An exposed β-strand poses a double chemical problem: its backbone needs hydrogen-bond partners, while its oily side chains need cover from water. Here a 63-residue minibinder lays a strand of its own along such an edge in a caspase family p20 domain-containing protein from Rhipicephalus. All structures and outcomes below are model predictions, untested by experiment.

Target: MRIFAGRPAPNYPVLPTALEDEEYRMTHPKRGKCVIFNNRFFAPHTKLSERRGTDLDADNLYYRFCGLGFESVIHHNFSRKEMLEELERLGQQNYQDDDCFVCCILTHGDRDVLYATDGKFPVDSVMDPFRGDVCPTLLGKPKLFFIQAACQ

Starting binder, the first running best: MKEYIIKLYVEADDDDDDDDDDDDFLIIMMDDNKELAFREATNIVRQITKKKKFKIYYEVEED

A model of the two together, with the target as the first chain:
């Protein structure tokens, strides 16, 4: 089953790229945090296969975002409870001194859902803790969520 | 105070039978500047897809 089968209709890429503005969002003392959730092993009842190669992908992301100035961390093989609680905790942090926020998730997925090691949760659960009314110190700052999902 | 949510759905293009690319990507950018958020998101897609064929679909949502 493909995770994104219900795709949107319009698709137009934005071309122009005067990249002089690349640094206009670097007005704060810190670049921000990069949190990587890397799920390789899944409980037998999920019937989800081991995601071989994901550890290398997670390391590559980690070092790339460190090179961009992010305070980066990798969480390996979190349960559904652990992932949701960590996302909640992150959404309650103070980002006043940060430029932006990055969250990467490498796991299995289906239509509008993602899997932790022991169960699933809605994709929207990833963004919800960082919406402006929940996390006001990130309001108006770029929030990037990179999700790589292996279908089964 | 209004934020936009840009979602880019990146799928492996059709005919690749030798490189079993079973992973899809979803890139979500939340930002108050819609045009900049869309530009940043597409730049990320370009970086991850340099040598692969893929289809990109997107949607924009106001929060």
């Amino acid at each position: 089953m493909r995770i994104f089968a219900g795709r949107p209709a319009p698709n137009y890429p934005v071309l122009p790229t005067a990249l002089e503005d690349e640094e206009y969002r670097m007005t704060h003392p810190k670049r921000g945090k990069c949190v990587i959730f890397n799920n390789r092993f899944f409980a037998p009842h999920t019937k989800l296969s081991e995601r071989r190669g994901t550890d290398l992908d997670a390391d590559n992301l980690y070092y790339r975002f460190c090179g961009l100035g992010f305070e980066s961390v990798i969480h390996h093989n979190f349960s559904r409870k652990e992932m949701l609680e960590e996302l909640e905790r992150l959404g309650q942090q103070n980002y006043q001194d940060d430029d932006c926020f990055v969250c990467c998730i490498l796991t299995h997925g289906d239509r509008d859902v993602l899997y932790a090691t022991d169960g699933k949760f809605p994709v929207d659960s990833v963004m919800d803790p960082f919406r402006g009314d929940v996390c006001p110190t990130l309001l108006g700052k770029p929030k990037l969520f990179f999700i790589q999902a292996a279908c089964q | 105070m209004k934020e936009y949510i840009i979602k880019l759905y990146v799928e492996a293009d059709d005919d690749d039978d030798d490189d079993d690319d079973d992973d899809d990507f979803l890139i979500i950018m939340m930002d108050d500047n819609k045009e900049l958020a869309f530009r940043e998101a597409t730049n990320i897609v370009r970086q991850i897809t340099k040598k692969k064929k893929f289809k990109i679909y997107y949607e924009v949502e106001e929060d």

Mutations are always in the binder, and each design is compared with the running best.

Will the target be bound less tightly after Ile28→Gln and Phe38→Leu? Yes, far less tightly, the model predicts. Ile28 lies in the pairing strand against target Met127 and Phe145, an oily patch probably ill suited to an amide, while Phe38 has no lasting contact. The mutant cannot be placed reliably.

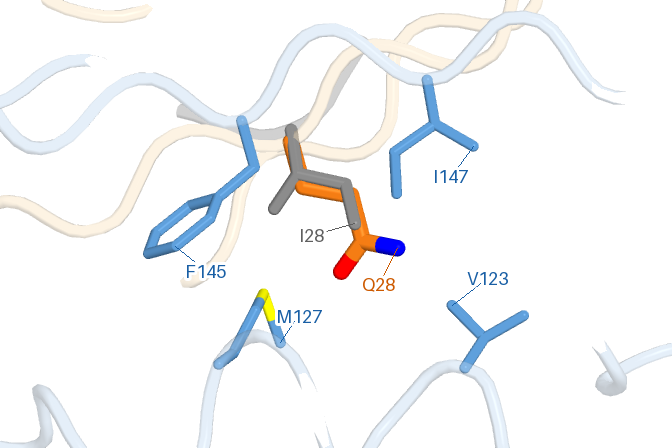
Ile28→Gln near target Met127 and Phe145, with the old side chain gray, the new orange and target residues blue. Each close-up shows one of several predicted models, with close polar atoms joined by dashes; only those that persist from model to model count as bonds in the text.

Do Asp24→Asn and Phe38→Arg disrupt association with the target? Yes, predicted association is disrupted. Loop residue 24 keeps its backbone bond to target Ala149 but loses a salt bridge to target Arg2 and contact with Ile3 and Phe4. Arg38 finds no steady partner, so the lost charge pairing is a plausible cause.

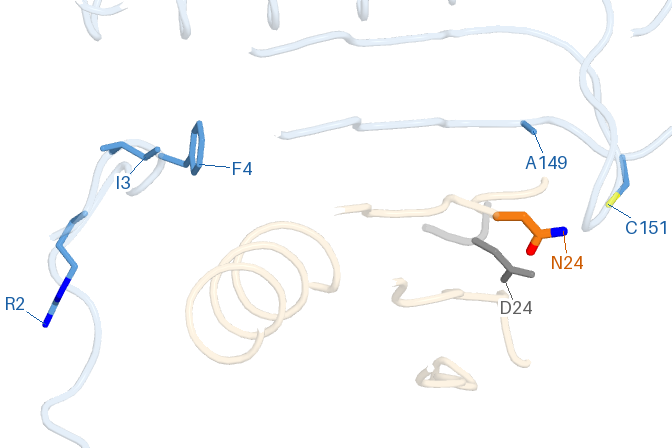
Asp24→Asn near target Arg2, Ile3, Phe4 and Ala149.

Is a design with Phe25→Gln and Ile28→Leu better or worse than the running best? Much worse; predicted binding drops. Both strand residues keep their partners, with Gln25 now hydrogen-bonding to target Gln148. However, the binder moves and its Lys7 loses a salt bridge to target Asp124, suggesting that side-chain shape matters here.

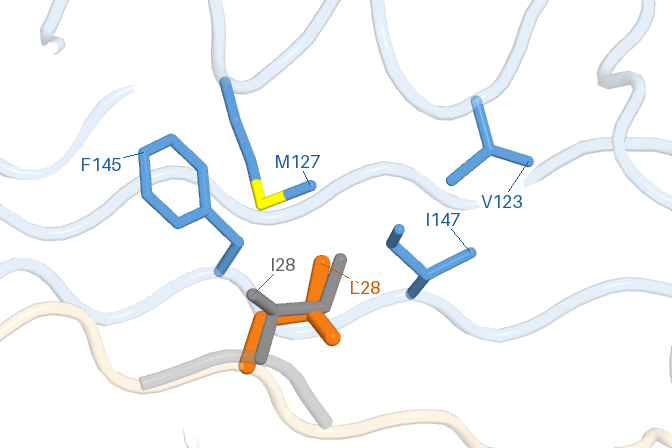
Ile28→Leu near target Met127 and Phe145.

With Glu11→Tyr and Met30→Glu, does the binder become less sticky? Yes, far less in the model, which finds no trustworthy arrangement. Glu11 touches target Arg2, while Met30 rests against target Met127, Arg131, Lys143 and Phe145. Despite the basic neighbors, burying a carboxylate beside the two nonpolar residues is probably costly.

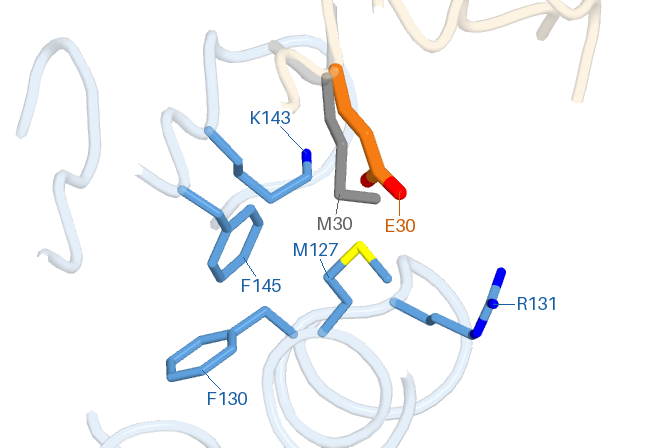
Met30→Glu near target Met127, Arg131, Lys143 and Phe145.

Will the grip loosen after Glu3→Lys and Tyr57→Trp? Yes, greatly, by prediction, and the binder's position becomes uncertain. Glu3 touches target Leu139, hydrogen-bonds to the Gly140 backbone and forms a salt bridge with Lys143. Lysine would turn that attraction into repulsion. Tyr57 has no steady contact to lose.

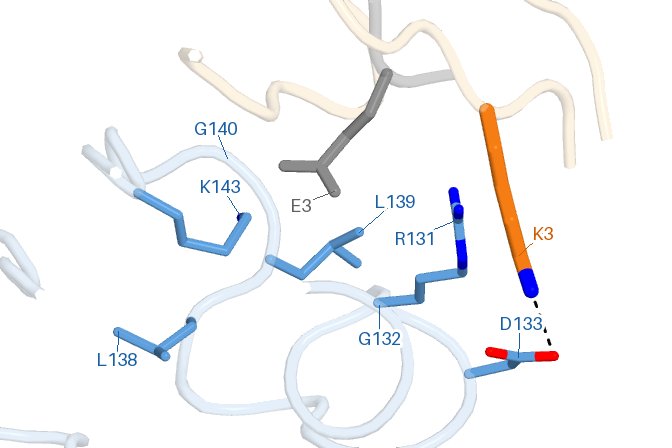
Glu3→Lys near target Leu139, Gly140 and Lys143.

Do Leu26→Gln and Asp31→Pro disrupt association? Yes, severely in the model. Gln26 stays paired with target Ile147 and adds a bond to the target's Arg111 backbone. Pro31, however, leaves target Pro142, and binder Met30 loses its backbone bond to target Lys143. Proline, lacking an amide hydrogen, may distort the strand.

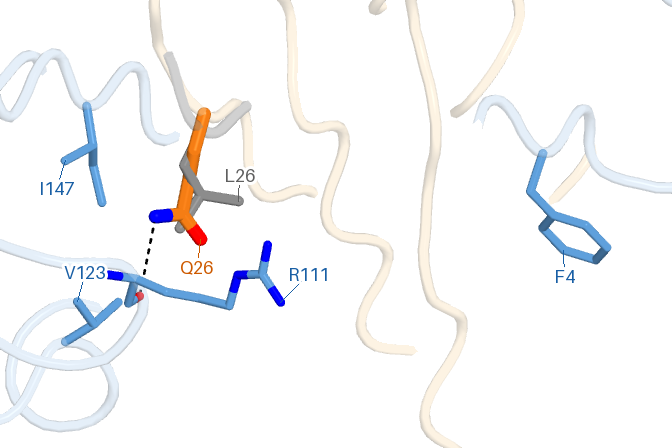
Leu26→Gln near target Arg111 and Ile147.

Would Leu26→Ile with Asn33→Tyr bind better or worse? Far worse, as computed. Residue 26 loses its backbone pairing with target Ile147 and touches Phe146 instead, while loop residue 33 only trades a glancing contact with target Tyr24 for one with Pro13. The strand seems to slip out of place.

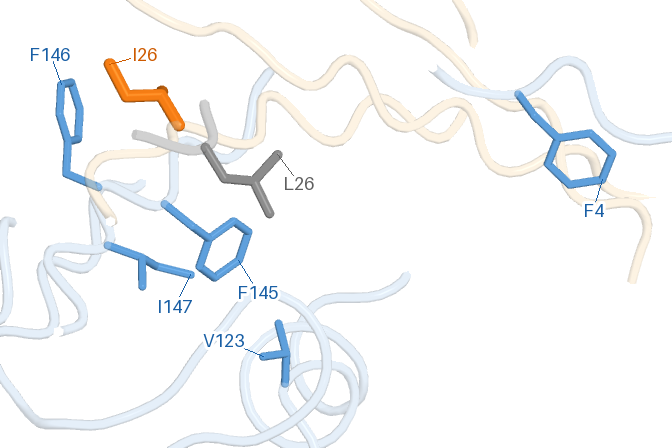
Leu26→Ile near target Phe146 and Ile147.

Is the binder less sticky with Glu3→Ser and Phe38→Leu? Yes, it is predicted to be less sticky. Short, neutral serine keeps none of glutamate's contacts with target Leu139, Gly140 and Lys143. Leu38 reaches target Tyr12 as the binder shifts, apparently without making up the loss.

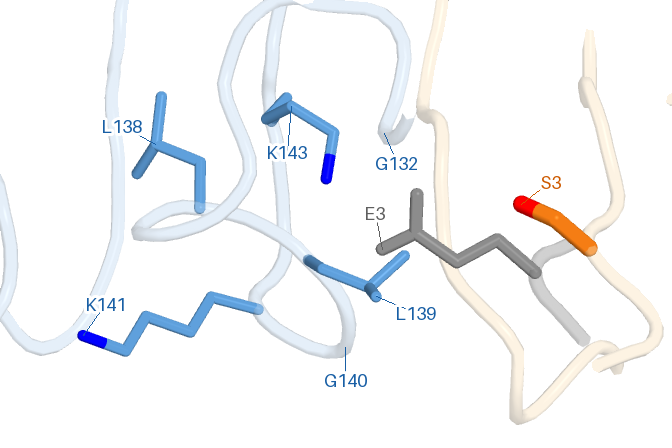
Glu3→Ser near target Leu139, Gly140 and Lys143.

Will the target be bound less tightly after Asn43→Asp and Ile48→Phe? No, more tightly, the model predicts, making this the running best. In the binder's helix, Ile48 touches only target Phe146, whereas the larger ring also reaches target Leu61 and Arg64. Residue 43 has no steady contact either way, so added burial is the likelier explanation. The binder also resettles, its Asn33 bonding to target Glu22 and its Phe38 meeting target Leu15.

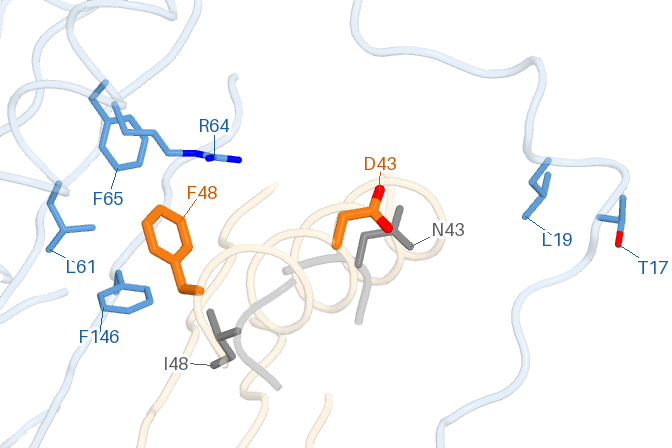
Ile48→Phe and Asn43→Asp with target Leu61, Arg64 and Phe146.

Do Asp21→Glu and Phe38→Trp disrupt association? Yes, the computed association weakens. Loop residue 21, previously unengaged, merely grazes target Arg7, and Trp38 gives up the contact with target Leu15. The binder moves, gaining salt bridges to target Arg25 but losing the bond to target Glu22. The bulkier ring may fit poorly.

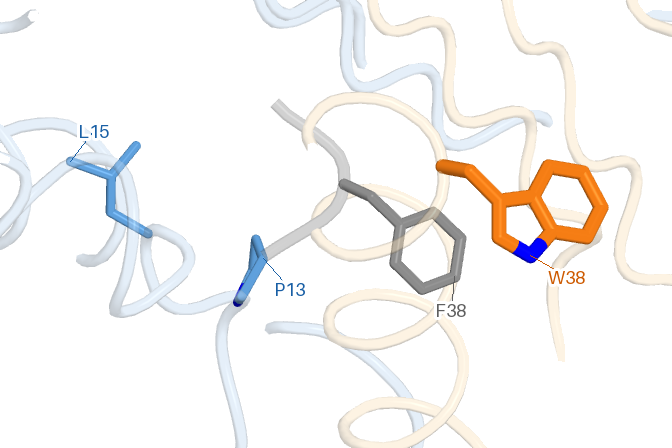
Phe38→Trp near target Pro13 and Leu15.

Does a design carrying Ile28→Phe and Leu36→Arg bind better or worse? Worse; modelled binding drops. Phe28 keeps its old partners and adds target Val123 and Ile147, but helix residue 36 loses target Glu22 and Glu23, retaining Tyr24. Either strand crowding or the lost helix contacts could be responsible.

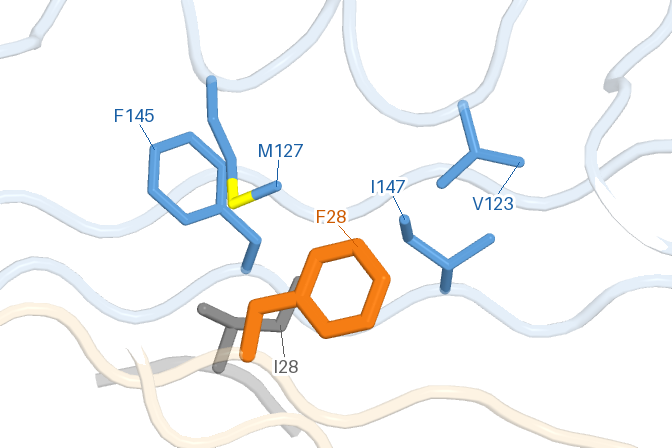
Ile28→Phe near target Val123, Met127, Phe145 and Ile147.

Do Ile28→Val and Ala37→Ser make the binder less sticky? Yes, much less, by prediction. Valine still meets target Met127 and Phe145, though with one carbon fewer, while helix residue 37 loses its backbone bond to target Tyr24. The binder shifts, perhaps because both spots fit less snugly.

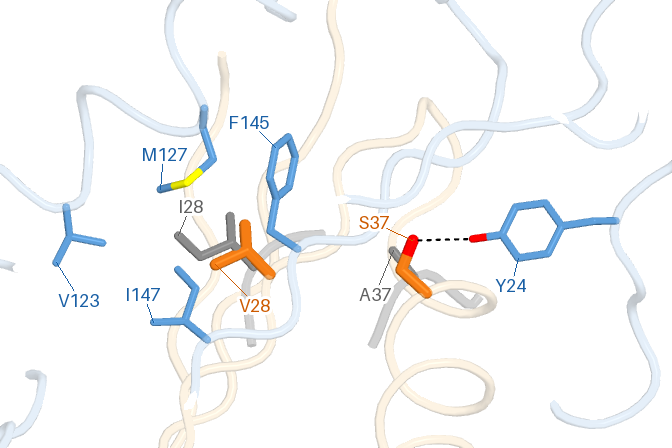
Ile28→Val and Ala37→Ser with target Tyr24, Met127 and Phe145.

Will the hold weaken after Ile44→Ala and Gln47→Phe? No, it is predicted to tighten, and this design becomes the running best. Gln47 only hydrogen-bonds to target Arg64, whereas Phe47 nestles among target Ile3, Arg64, Phe65 and Leu68 and bonds to Arg64 through backbone. Ala44 surrenders most of isoleucine's contact with target Leu144 and Phe146 but may make room, since binder Phe48 now reaches target Phe65. The two mutations share the credit.

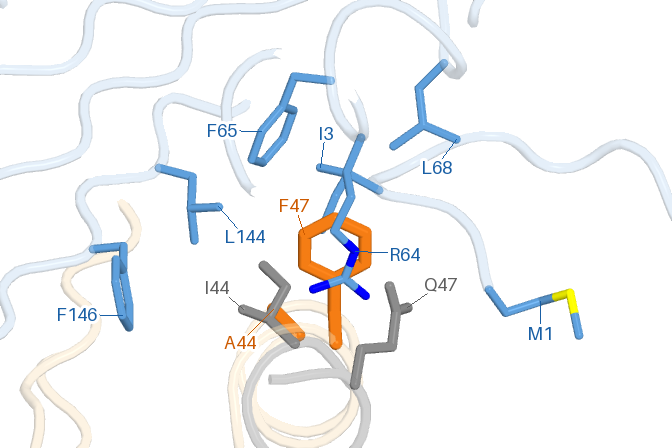
Gln47→Phe and Ile44→Ala with target Ile3, Arg64, Phe65, Leu68 and Leu144.

Do Tyr9→Trp and Met30→Ile disrupt association? No, predicted association is essentially unaffected, so neither is kept. Trp9 gains a contact with target Arg111. Ile30 loses target Arg131 but preserves Met127, Phe145 and the backbone bond to Lys143, suggesting that another nonpolar side chain can serve here.

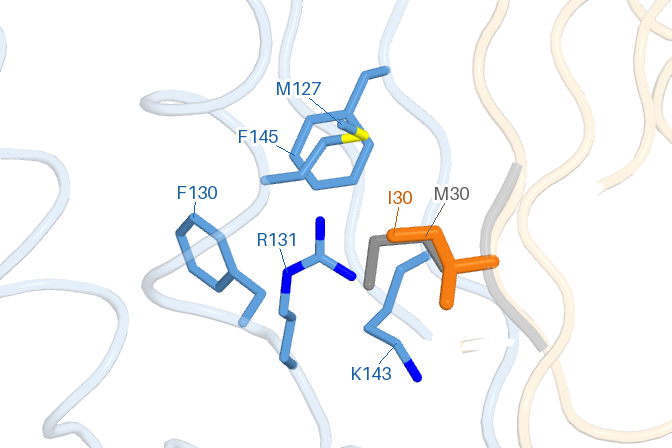
Met30→Ile near target Met127, Arg131, Lys143 and Phe145.

Is binding better or worse with Met1→Ile and Glu40→Asn? Neither; it is computed to be about the same, and the running best stands. Residue 1 still touches target Leu139. Helix residue 40 exchanges target Phe4 and Tyr24 for hydrogen bonds to the backbone of target Met1 and Ile3, apparently an even trade.

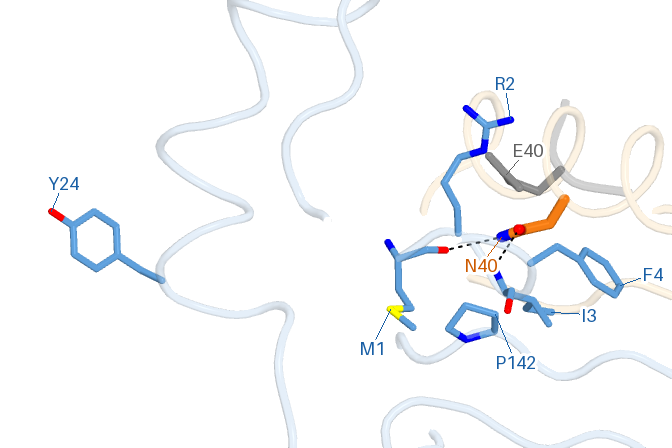
Glu40→Asn near target Met1, Ile3, Phe4 and Tyr24.

With Asp24→Lys and Met30→Ile, does the binder become less sticky? No, it is about equally sticky in the model, so neither is adopted. Ile30 again keeps its nonpolar partners. Asp24 by now only brushes target Gln148 and Ala149, so reversing its charge breaks no salt bridge of its own.

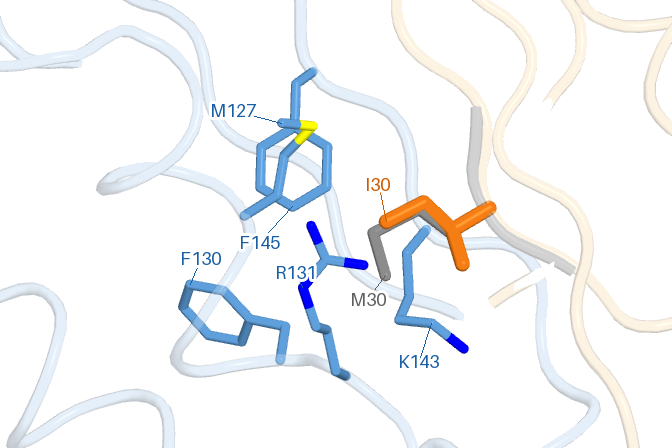
Met30→Ile beside target Met127, Lys143 and Phe145.

Will the target be held less tightly after Asn33→Thr and Lys53→Pro? Yes, less tightly, as modelled. Thr33 loses the hydrogen bond to target Glu22, and binder Arg39 loses its bond to that residue's backbone. Position 53 has no steady contact either way, though proline could alter its loop.

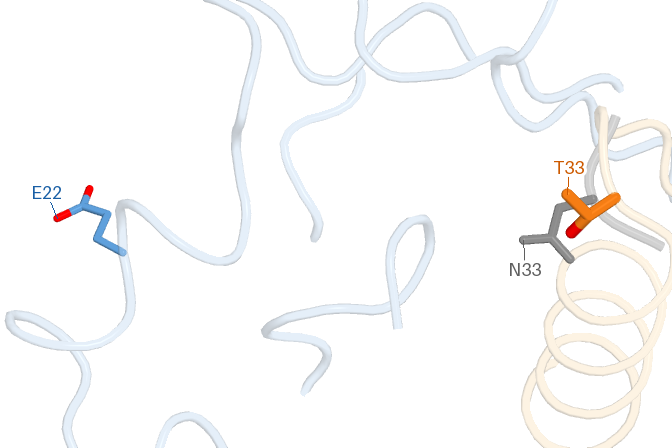
Asn33→Thr near target Glu22.

Do Tyr9→Trp and Asp24→Lys together disrupt association? No, the prediction hardly changes, and neither is retained. Trp9 again meets target Arg111, and Lys24 only skims target Gln148 and Ala149. Both positions seem peripheral in this arrangement.

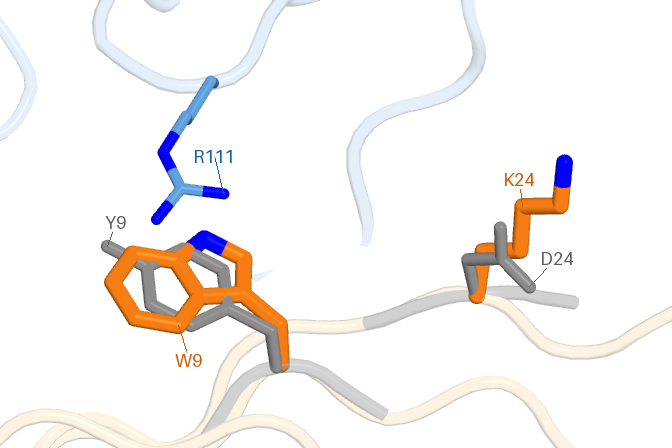
Asp24→Lys and Tyr9→Trp with target Arg111.

Would Ala37→Phe with Phe47→Tyr bind better or worse? Far worse, the model predicts, with no dependable placement. Ala37 lies just within reach of target Tyr24, where a ring might clash. Tyr47 would bring a hydroxyl among target Ile3, Phe65 and Leu68, where it might lack a partner. Either could explain the loss.

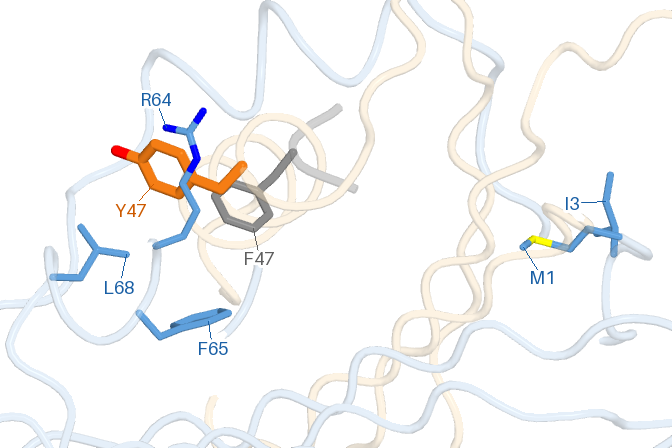
Phe47→Tyr near target Ile3, Arg64, Phe65 and Leu68.

The best design overall carries Asn43→Asp, Ile44→Ala, Gln47→Phe and Ile48→Phe. It is predicted to bind far better than the start, with a confidently modelled interface.

Final binder: MKEYIIKLYVEADDDDDDDDDDDDFLIIMMDDNKELAFREATDAVRFFTKKKKFKIYYEVEED

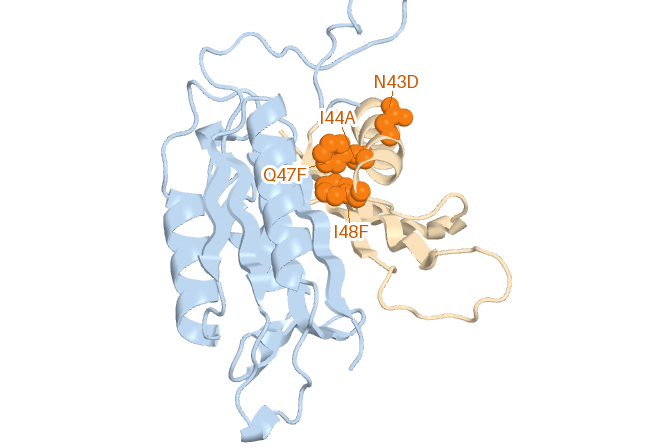
The final complex, with target pale blue, binder pale orange and mutated side chains as orange spheres.

Because mutations came in pairs, individual preferences remain inferences. The predictions favor an unbroken strand whose binder residues 26, 28 and 30 pair with the backbone of target Ile147, Phe145 and Lys143. Its side chains are best kept nonpolar: phenylalanine at 25, leucine at 26, isoleucine at 28, and methionine or isoleucine at 30. On the binder's helix, the models favor phenylalanines at 47 and 48 against target Leu61, Phe65, Leu68 and Phe146, with alanine at 37 and 44. Around the rim, they favor binder Glu3 facing target Lys143 and binder Asn33 facing target Glu22.

The predictions argue against polar replacements or proline in the pairing strand, any of the tested reshapings of binder Ile28, loss of the acid at binder position 3, and a hydroxyl on the ring at 47.